# A nanobody against Nocardia holo-[acyl-carrier-protein] synthase

A tryptophan marks this site on holo-[acyl-carrier-protein] synthase from Nocardia, a largely helical surface where aromatic and charged side chains mingle. All structures and binding changes described here were computed, and none was measured.

Target sequence: MTAAHVGVDLVFQPEFEQVVARHGQRFLHRVFTDTERAYCAAQGAAGPASLAARFAAKEATFKALASAVPTLRWREIETVSRDDGRPVLRLHEHTRAAALAHGCVGSSISLSHDGDYAIAMVALHFTTPIDPL

Starting nanobody: QVQLQESGGGLVQAGGSLRLSCAASGSISSILDMGWYRQAPGKQRELLASIASDGGTEYADSVKDRFTISRDNAKNTVYLQINSLKPEDTAVYYCNSYTLGRGEDPEDYWGQGTQVTVSS

Structure prediction before any mutation:
């Protein structure tokens, strides 16, 4: 049996797109993995929303980690897509190590966008509750 | 928020080498990358090299064979080794950090610069 610790984040796409336009490849390269950028570029007209949703996923994951990590390491929280388009969360390096050390054994992620918003919801599955009753 | 202090500049003969240092302090946990730029009189500031928080490096084509960027995480310090110096490398060299805190826009922070002068 595991305990879920959840995070959610909402991204306003017009403001996110202005950040991308103003900061360009430097922002994209430093925040997103090569895999994330390649996937989103391949989505054509849906690319910007897909990128915004992945940004939301990084924020949501950090919220779900709570006090397990002191800082958000943007590229260490990666969304990858399976062949059927289903998103899967991958943690790397320091973020992965901290999650494992606190008893994280799995994750679930869902992404959506509608209108001007992209949203990510992340559930991290821990062997014990982070905030026990 | 981030304060940057460059050092290591000076006068050097053509063909010589220098090692520039940039120590970062303040809100360093939000740094995405640090880099080195230079600006010669009458020219635009140009990017030379950058190093990401995860260790990835990038170089301008004009310097990639002569310059090496590195980082000492324990000291929060980034170095630029500049070899085979030419008179056209004479410039003020600036350290930069690029930051992204939660709920904020990305921001650049700059040091005050260190002069490198290459005599022929």
């Amino acid at each position: 049996m595991t305990a879920a610790h959840v995070g959610v984040d909402l991204v306003f796409q017009p403001e996110f797109e202005q950040v991308v336009a103003r900061h360009g490849q430097r922002f994209l390269h430093r925040v997103f993995t090569d895999t994330e950028r390649a996937y989103c570029a391949a989505q054509g007209a849906a690319g910007p929303a897909s990128l915004a949703a992945r940004f939301a996923a990084k924020e949501a994951t950090f919220k779900a980690l709570a006090s397990a990590v002191p800082t958000l390491r943007w590229r260490e929280i990666e969304t990858v897509s399976r062949d059927d388009g289903r998103p899967v969360l991958r943690l790397h390096e320091h973020t992965r190590a901290a999650a494992l050390a606190h008893g994280c054994v799995g994750s679930s992620i869902s992404l959506s966008h509608d209108g001007d918003y992209a949203i990510a919801m992340v559930a991290l599955h821990f062997t014990t509750p982070i905030d026990p009753l | 928020q981030v304060q940057l202090q460059e050092s290591g500049g000076g006068l050097v003969q053509a063909g010589g080498s220098l090692r520039l240092s940039c120590a970062a302090s303040g809100s360093i946990s939000s740094i995405l990358d640090m880099g080195w730029y230079r600006q010669a009189p009458g020219k635009q500031r140009e990017l030379l090299a950058s190093i990401a928080s995860d260790g990835g490096t990038e170089y301008a084509d004009s310097v990639k064979d002569r310059f090496t960027i590195s980082r000492d995480n324990a000291k929060n310090t980034v170095y630029l080794q500049i070899n085979s110096l030419k008179p056209e490398d004479t410039a003020v060299y600036y350290c930069n950090s690029y930051t992204l805190g939660r709920g904020e826009d990305p921001e650049d922070y700059w040091g005050q610069g260190t002069q490198v002068t290459v005599s022929s």

Residues are numbered sequentially along each chain, without an antibody scheme. Every replacement was made in the nanobody, starting from the best design so far.

## Asp54 to Asn and Tyr98 to Arg

Asp54 in CDR2 formed a salt bridge with the target's Arg75. Tyr98 in CDR3 lay against target His23, Arg26 and Phe27, hydrogen-bonding to the histidine. Predicted affinity fell sharply, and the mutant could not be placed reliably. Either the lost salt bridge or a positive charge beside Arg26 could have been responsible.

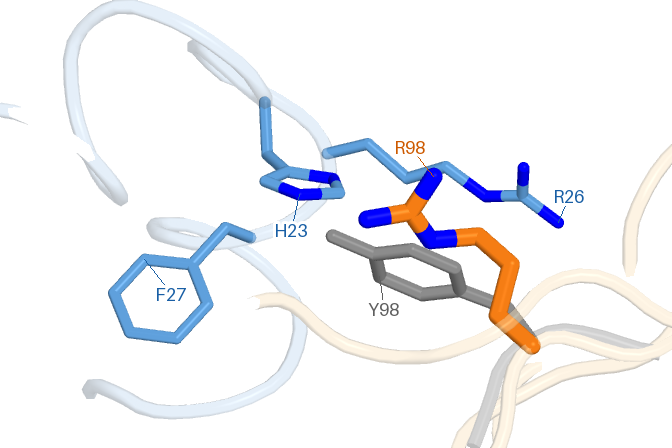
Tyr98 to Arg, overlaid on the earlier pose, with the old side chain gray, the new one orange and target His23, Arg26 and Phe27 blue. Throughout, dashed lines are the polar contacts of just the one model drawn; the discussion ignores those that don't recur across predictions.

## Pro106 to Asn

Pro106 in CDR3 rested against the target's Val19, His23 and Phe27. The mutant was a far poorer predicted binder, with no dependable pose. Asparagine probably offered neither proline's nonpolar surface nor its restraint on the loop.

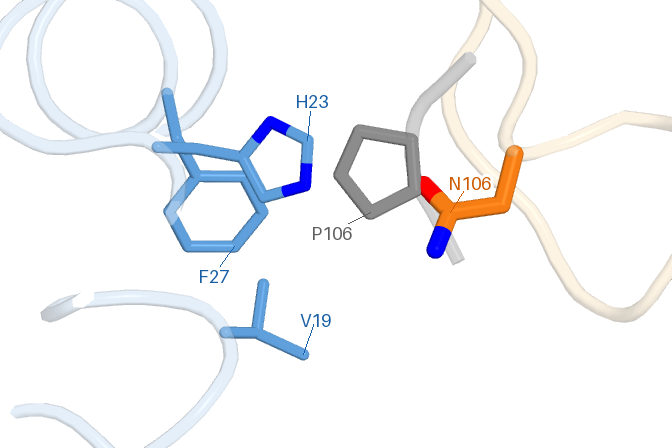
Pro106 to Asn, overlaid on the earlier pose, near target Val19, His23 and Phe27.

## Ser50 to Tyr and Pro106 to Ser

Ser50 in CDR2 hydrogen-bonded to target Arg30, while Pro106 covered the patch around target Val19. The modelled interaction became much weaker, and the binding geometry was uncertain. Losing proline may have sufficed, although the bulky tyrosine could have contributed.

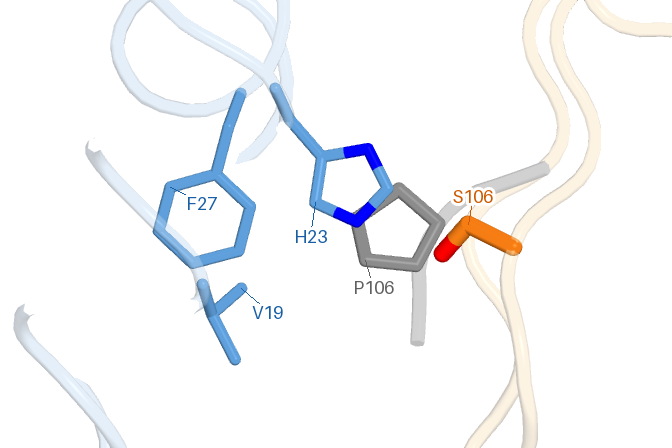
Pro106 to Ser, with target Val19, His23 and Phe27.

## Leu100 to Gly

Leu100 in CDR3 touched the target's Phe55 and Trp74. This mutant was expected to be a much weaker binder and had no trustworthy placement. Glycine likely left those rings uncovered and loosened the loop.

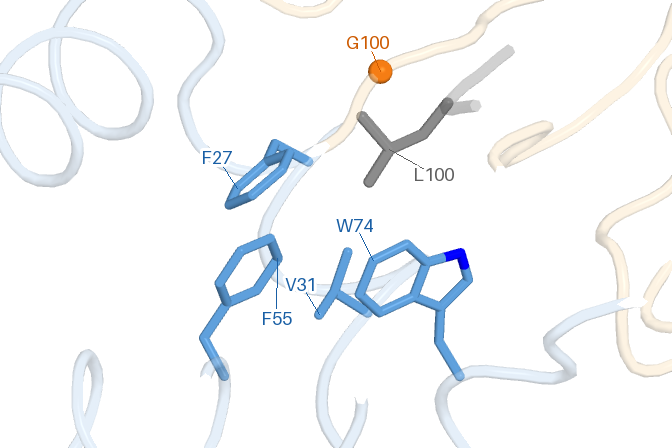
Leu100 to Gly, with target Phe27, Val31, Phe55 and Trp74.

## Tyr98 to Arg and Leu100 to Ile

These CDR3 residues both met aromatic rings, including target Phe27 for Tyr98 and target Trp74 for Leu100. Predicted affinity dropped steeply, leaving no reliable pose. Arg98 had already appeared in a much poorer mutant, so this said little about isoleucine.

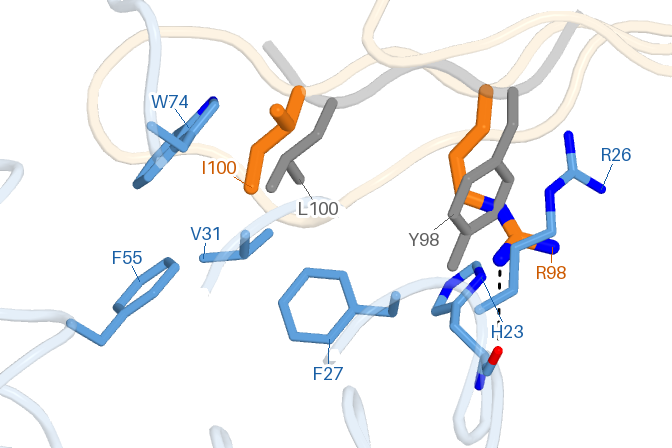
Tyr98 to Arg and Leu100 to Ile, with target His23, Arg26, Phe27, Val31, Phe55 and Trp74.

## Pro106 to Phe

Proline's small ring fitted against target Val19, His23 and Phe27. The modelled interaction weakened greatly. Phe106 retained only Val19, and the nanobody shifted, making new contacts with target Arg26 and His29 but losing others, including Tyr98's hydrogen bond and Asp54's salt bridge. Hydrophobicity alone seemed insufficient here.

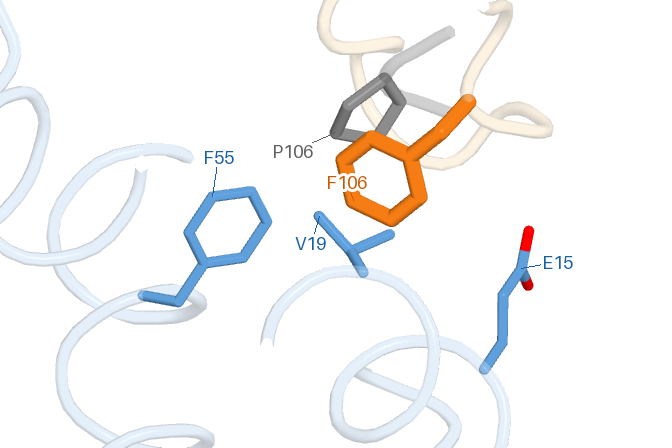
Pro106 to Phe, with the old binder overlaid on the new pose, near target Glu15, Val19 and Phe55.

## Pro106 to His

Histidine took proline's place beside the same target trio of Val19, His23 and Phe27. The result was a far poorer predicted binder. His106 touched Val19 and hydrogen-bonded to His23, but missed Phe27, and the pose again moved at the expense of the Tyr98 and Asp54 bonds. Proline's compact, rigid shape was probably what all its substitutes lacked.

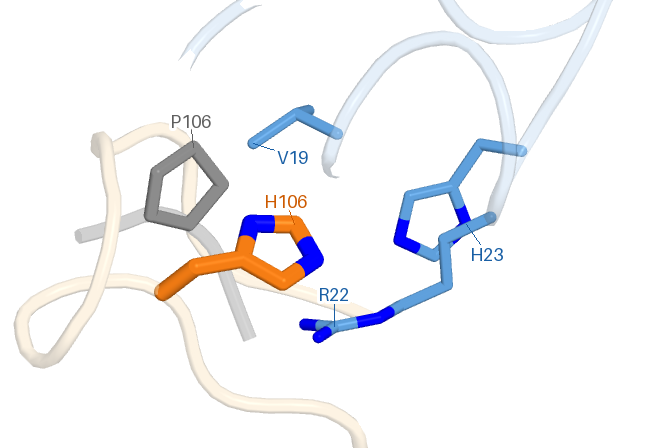
Pro106 to His, with the old binder overlaid on the new pose, near target Val19, Arg22 and His23.

## Asp33 to Ser and Asp105 to Trp

Asp33 in CDR1 formed salt bridges with target Arg26 and Arg30, whereas Asp105 in CDR3 only grazed target Val19 and Arg22. Predicted affinity was essentially unchanged, and the pair was not kept. Ser33 still touched Arg30, but its salt bridges and Asp54's were gone. Trp105 spread over target Glu15, Phe16, Val19 and Phe55 and hydrogen-bonded to Glu15, so gains and losses may have cancelled.

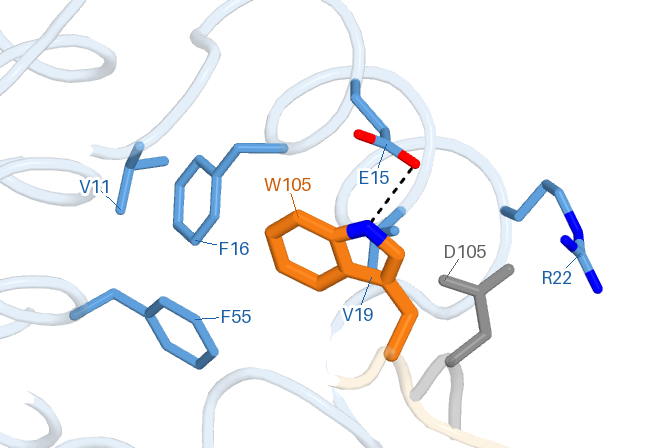
Asp105 to Trp, with target Val11, Glu15, Phe16, Val19, Arg22 and Phe55.

## Leu32 to Asn

Leu32 in CDR1 leaned against the target's Arg30 and Trp74. The mutant was expected to bind far more weakly, and its position was unresolved. A polar amide presumably suited the tryptophan ring and arginine's hydrocarbon stem poorly.

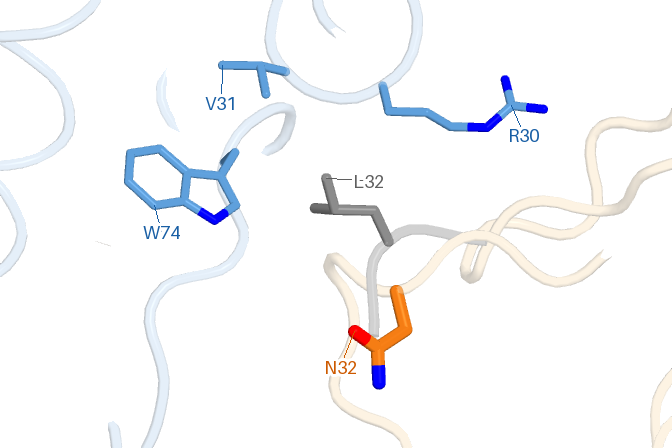
Leu32 to Asn, overlaid on the earlier pose, near target Arg30, Val31 and Trp74.

## Glu58 to Asp

Glu58 in CDR2 paired with target Arg30. The modelled interaction stayed about as strong, and glutamate was retained. The shorter aspartate still made the salt bridge, suggesting that either length would serve.

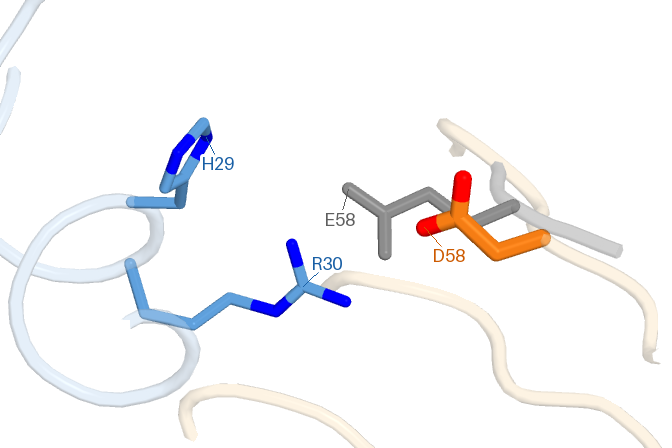
Glu58 to Asp, with target His29 and Arg30.

## Arg102 to Asn

Arg102 in CDR3 formed a salt bridge with target Glu59 and touched Phe62 and Leu72, but sat near the target's similarly charged Lys63. Predicted affinity hardly moved, so arginine stayed. Asn102 kept only Phe62, while the nanobody's Gly103 backbone gained a hydrogen bond to Glu59. That bond and relief from repulsion may have offset the losses.

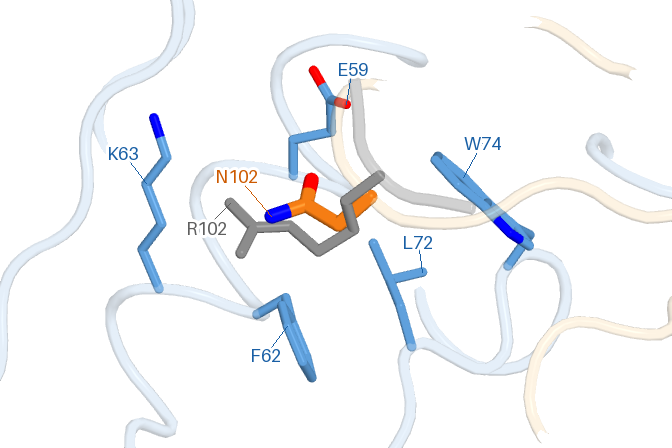
Arg102 to Asn, with target Glu59, Phe62, Lys63, Leu72 and Trp74.

## Tyr98 to Asp

Tyr98's ring lay among target His23, Arg26 and Phe27. Aspartate gave a much poorer predicted binder that could not be positioned with confidence. Even a charge complementary to Arg26 apparently could not replace the ring's broad surface.

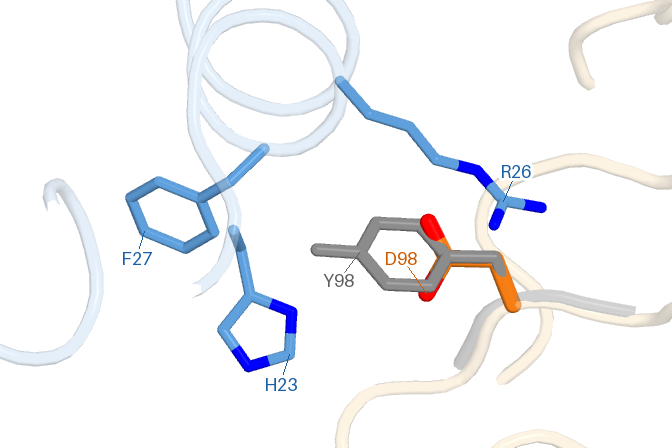
Tyr98 to Asp, overlaid on the earlier pose, near target His23, Arg26 and Phe27.

## Asp108 to Glu

Asp108 in CDR3 formed a salt bridge with target Arg26. Predicted affinity rose, and this mutant became the best design so far. Glu108 kept the bridge, while the nanobody's Ser29 lost touch with target Thr71, and its Leu32 with target Trp74. Extra reach may have eased the pairing, but the contacts did not explain the gain.

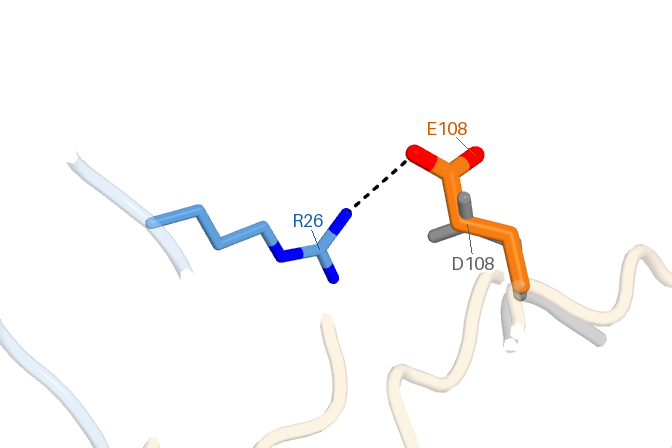
Asp108 to Glu, with target Arg26.

## Tyr98 to Ile

In the design now carrying Glu108, Tyr98 still met target His23, Arg26 and Phe27. The modelled interaction got weaker. Ile98 reached only Arg26, and despite new hydrogen bonds elsewhere, the nanobody's Arg102 and Glu108 both lost their salt bridges. A branched side chain seemed a poor substitute for a flat ring.

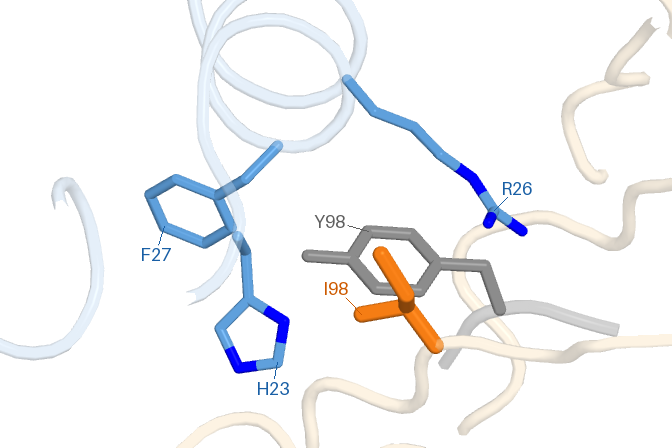
Tyr98 to Ile, with target His23, Arg26 and Phe27.

## Tyr98 to Phe and Asp105 to Pro

Tyr98 hydrogen-bonded to target His23 alongside its ring contacts, and Asp105 merely brushed target Val19. The mutant was a better predicted binder, and both replacements were carried forward. Phe98 preserved the contacts with His23, Arg26 and Phe27, so the hydroxyl appeared dispensable. Pro105 made no lasting contact but may have stiffened CDR3. Neither could be credited separately.

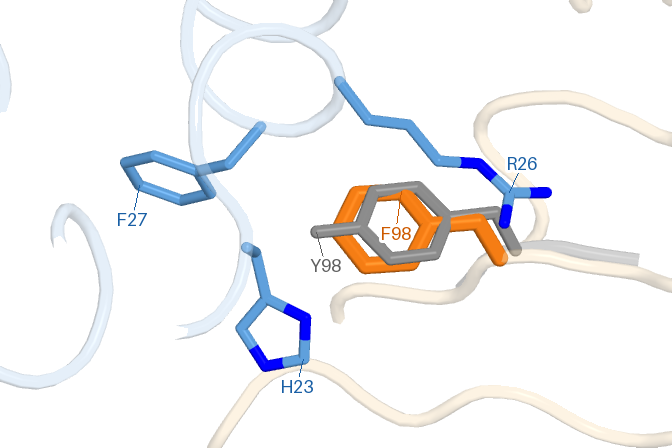
Tyr98 to Phe, with target His23, Arg26 and Phe27.

## Arg102 to Tyr

Arg102 still paired with target Glu59 and touched Phe62 and Leu72. The mutant was expected to be a stronger binder and became the best design so far. Tyr102 lay against all of these and target Lys63, while the nanobody's Leu100 gained contact with target Phe27. A neutral ring probably suited this mixed-charge patch, covering more of it than asparagine had.

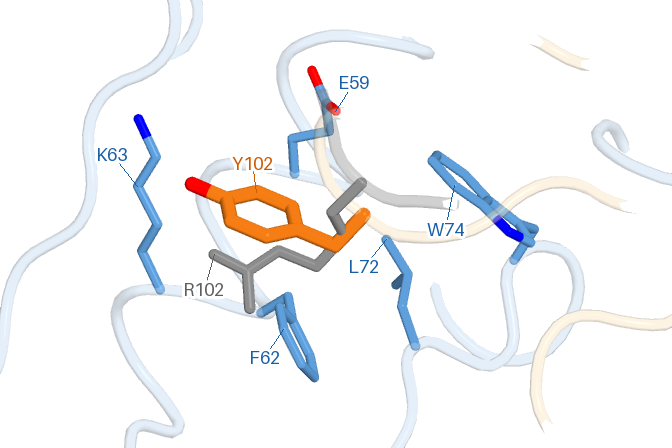
Arg102 to Tyr, with target Glu59, Phe62, Lys63, Leu72 and Trp74.

## Ala52 to Tyr and Tyr102 to Arg

Ala52 in CDR2 touched target Arg30, and Tyr102 covered target Glu59, Phe62, Lys63 and Leu72. Predicted affinity fell sharply. Tyr52 still met Arg30, but Arg102 kept only Phe62 and sat near Lys63 without bridging to Glu59. The nanobody's Phe98 also traded target Arg26 for Arg30. Restoring arginine likely explained part of the loss, and tyrosine's bulk at position 52 may have added to it.

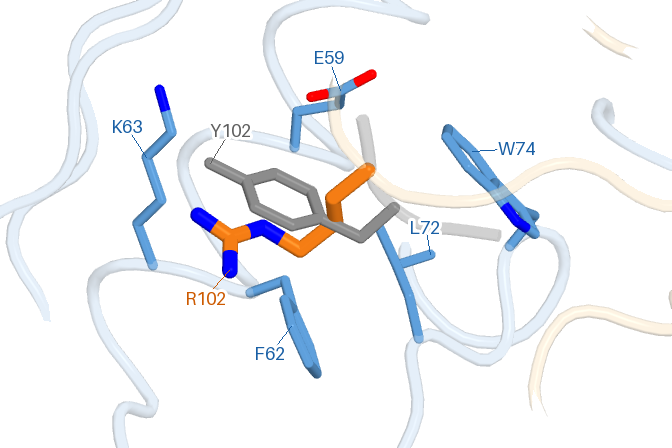
Tyr102 to Arg, with target Glu59, Phe62, Lys63, Leu72 and Trp74.

## The overall best design

The best design combined Tyr98 to Phe, Arg102 to Tyr, Asp105 to Pro and Asp108 to Glu, all in CDR3. It was a far better predicted binder than the start, with a confidently modelled interface.

Final nanobody: QVQLQESGGGLVQAGGSLRLSCAASGSISSILDMGWYRQAPGKQRELLASIASDGGTEYADSVKDRFTISRDNAKNTVYLQINSLKPEDTAVYYCNSFTLGYGEPPEEYWGQGTQVTVSS

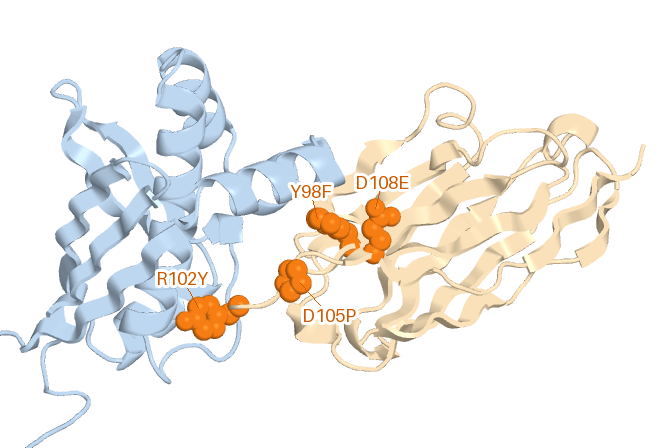
The whole final complex, with the target pale blue, the nanobody pale orange and the changed side chains as orange spheres.

## What this target wants from a binder

The predictions favored a CDR3 that covered the target's aromatic surface. This meant an aromatic ring at 98 against target His23, Arg26 and Phe27, leucine at 100 against Phe27, Phe55 and Trp74, tyrosine at 102 across Glu59, Phe62, Lys63 and Leu72, and proline at 106 beside Val19.

Around the target's arginines, the favored design mixed polar and nonpolar partners. Its Asp33 paired with Arg26 and Arg30, Asn96 and Glu108 bonded to Arg26, and Leu32 and Ala52 rested against Arg30.

The predictions argued against replacing Pro106, putting a charged or branched residue at 98, shrinking Leu100 to glycine, or making position 32 polar. Near target Lys63, they preferred tyrosine to a positive charge, even one that could form a salt bridge.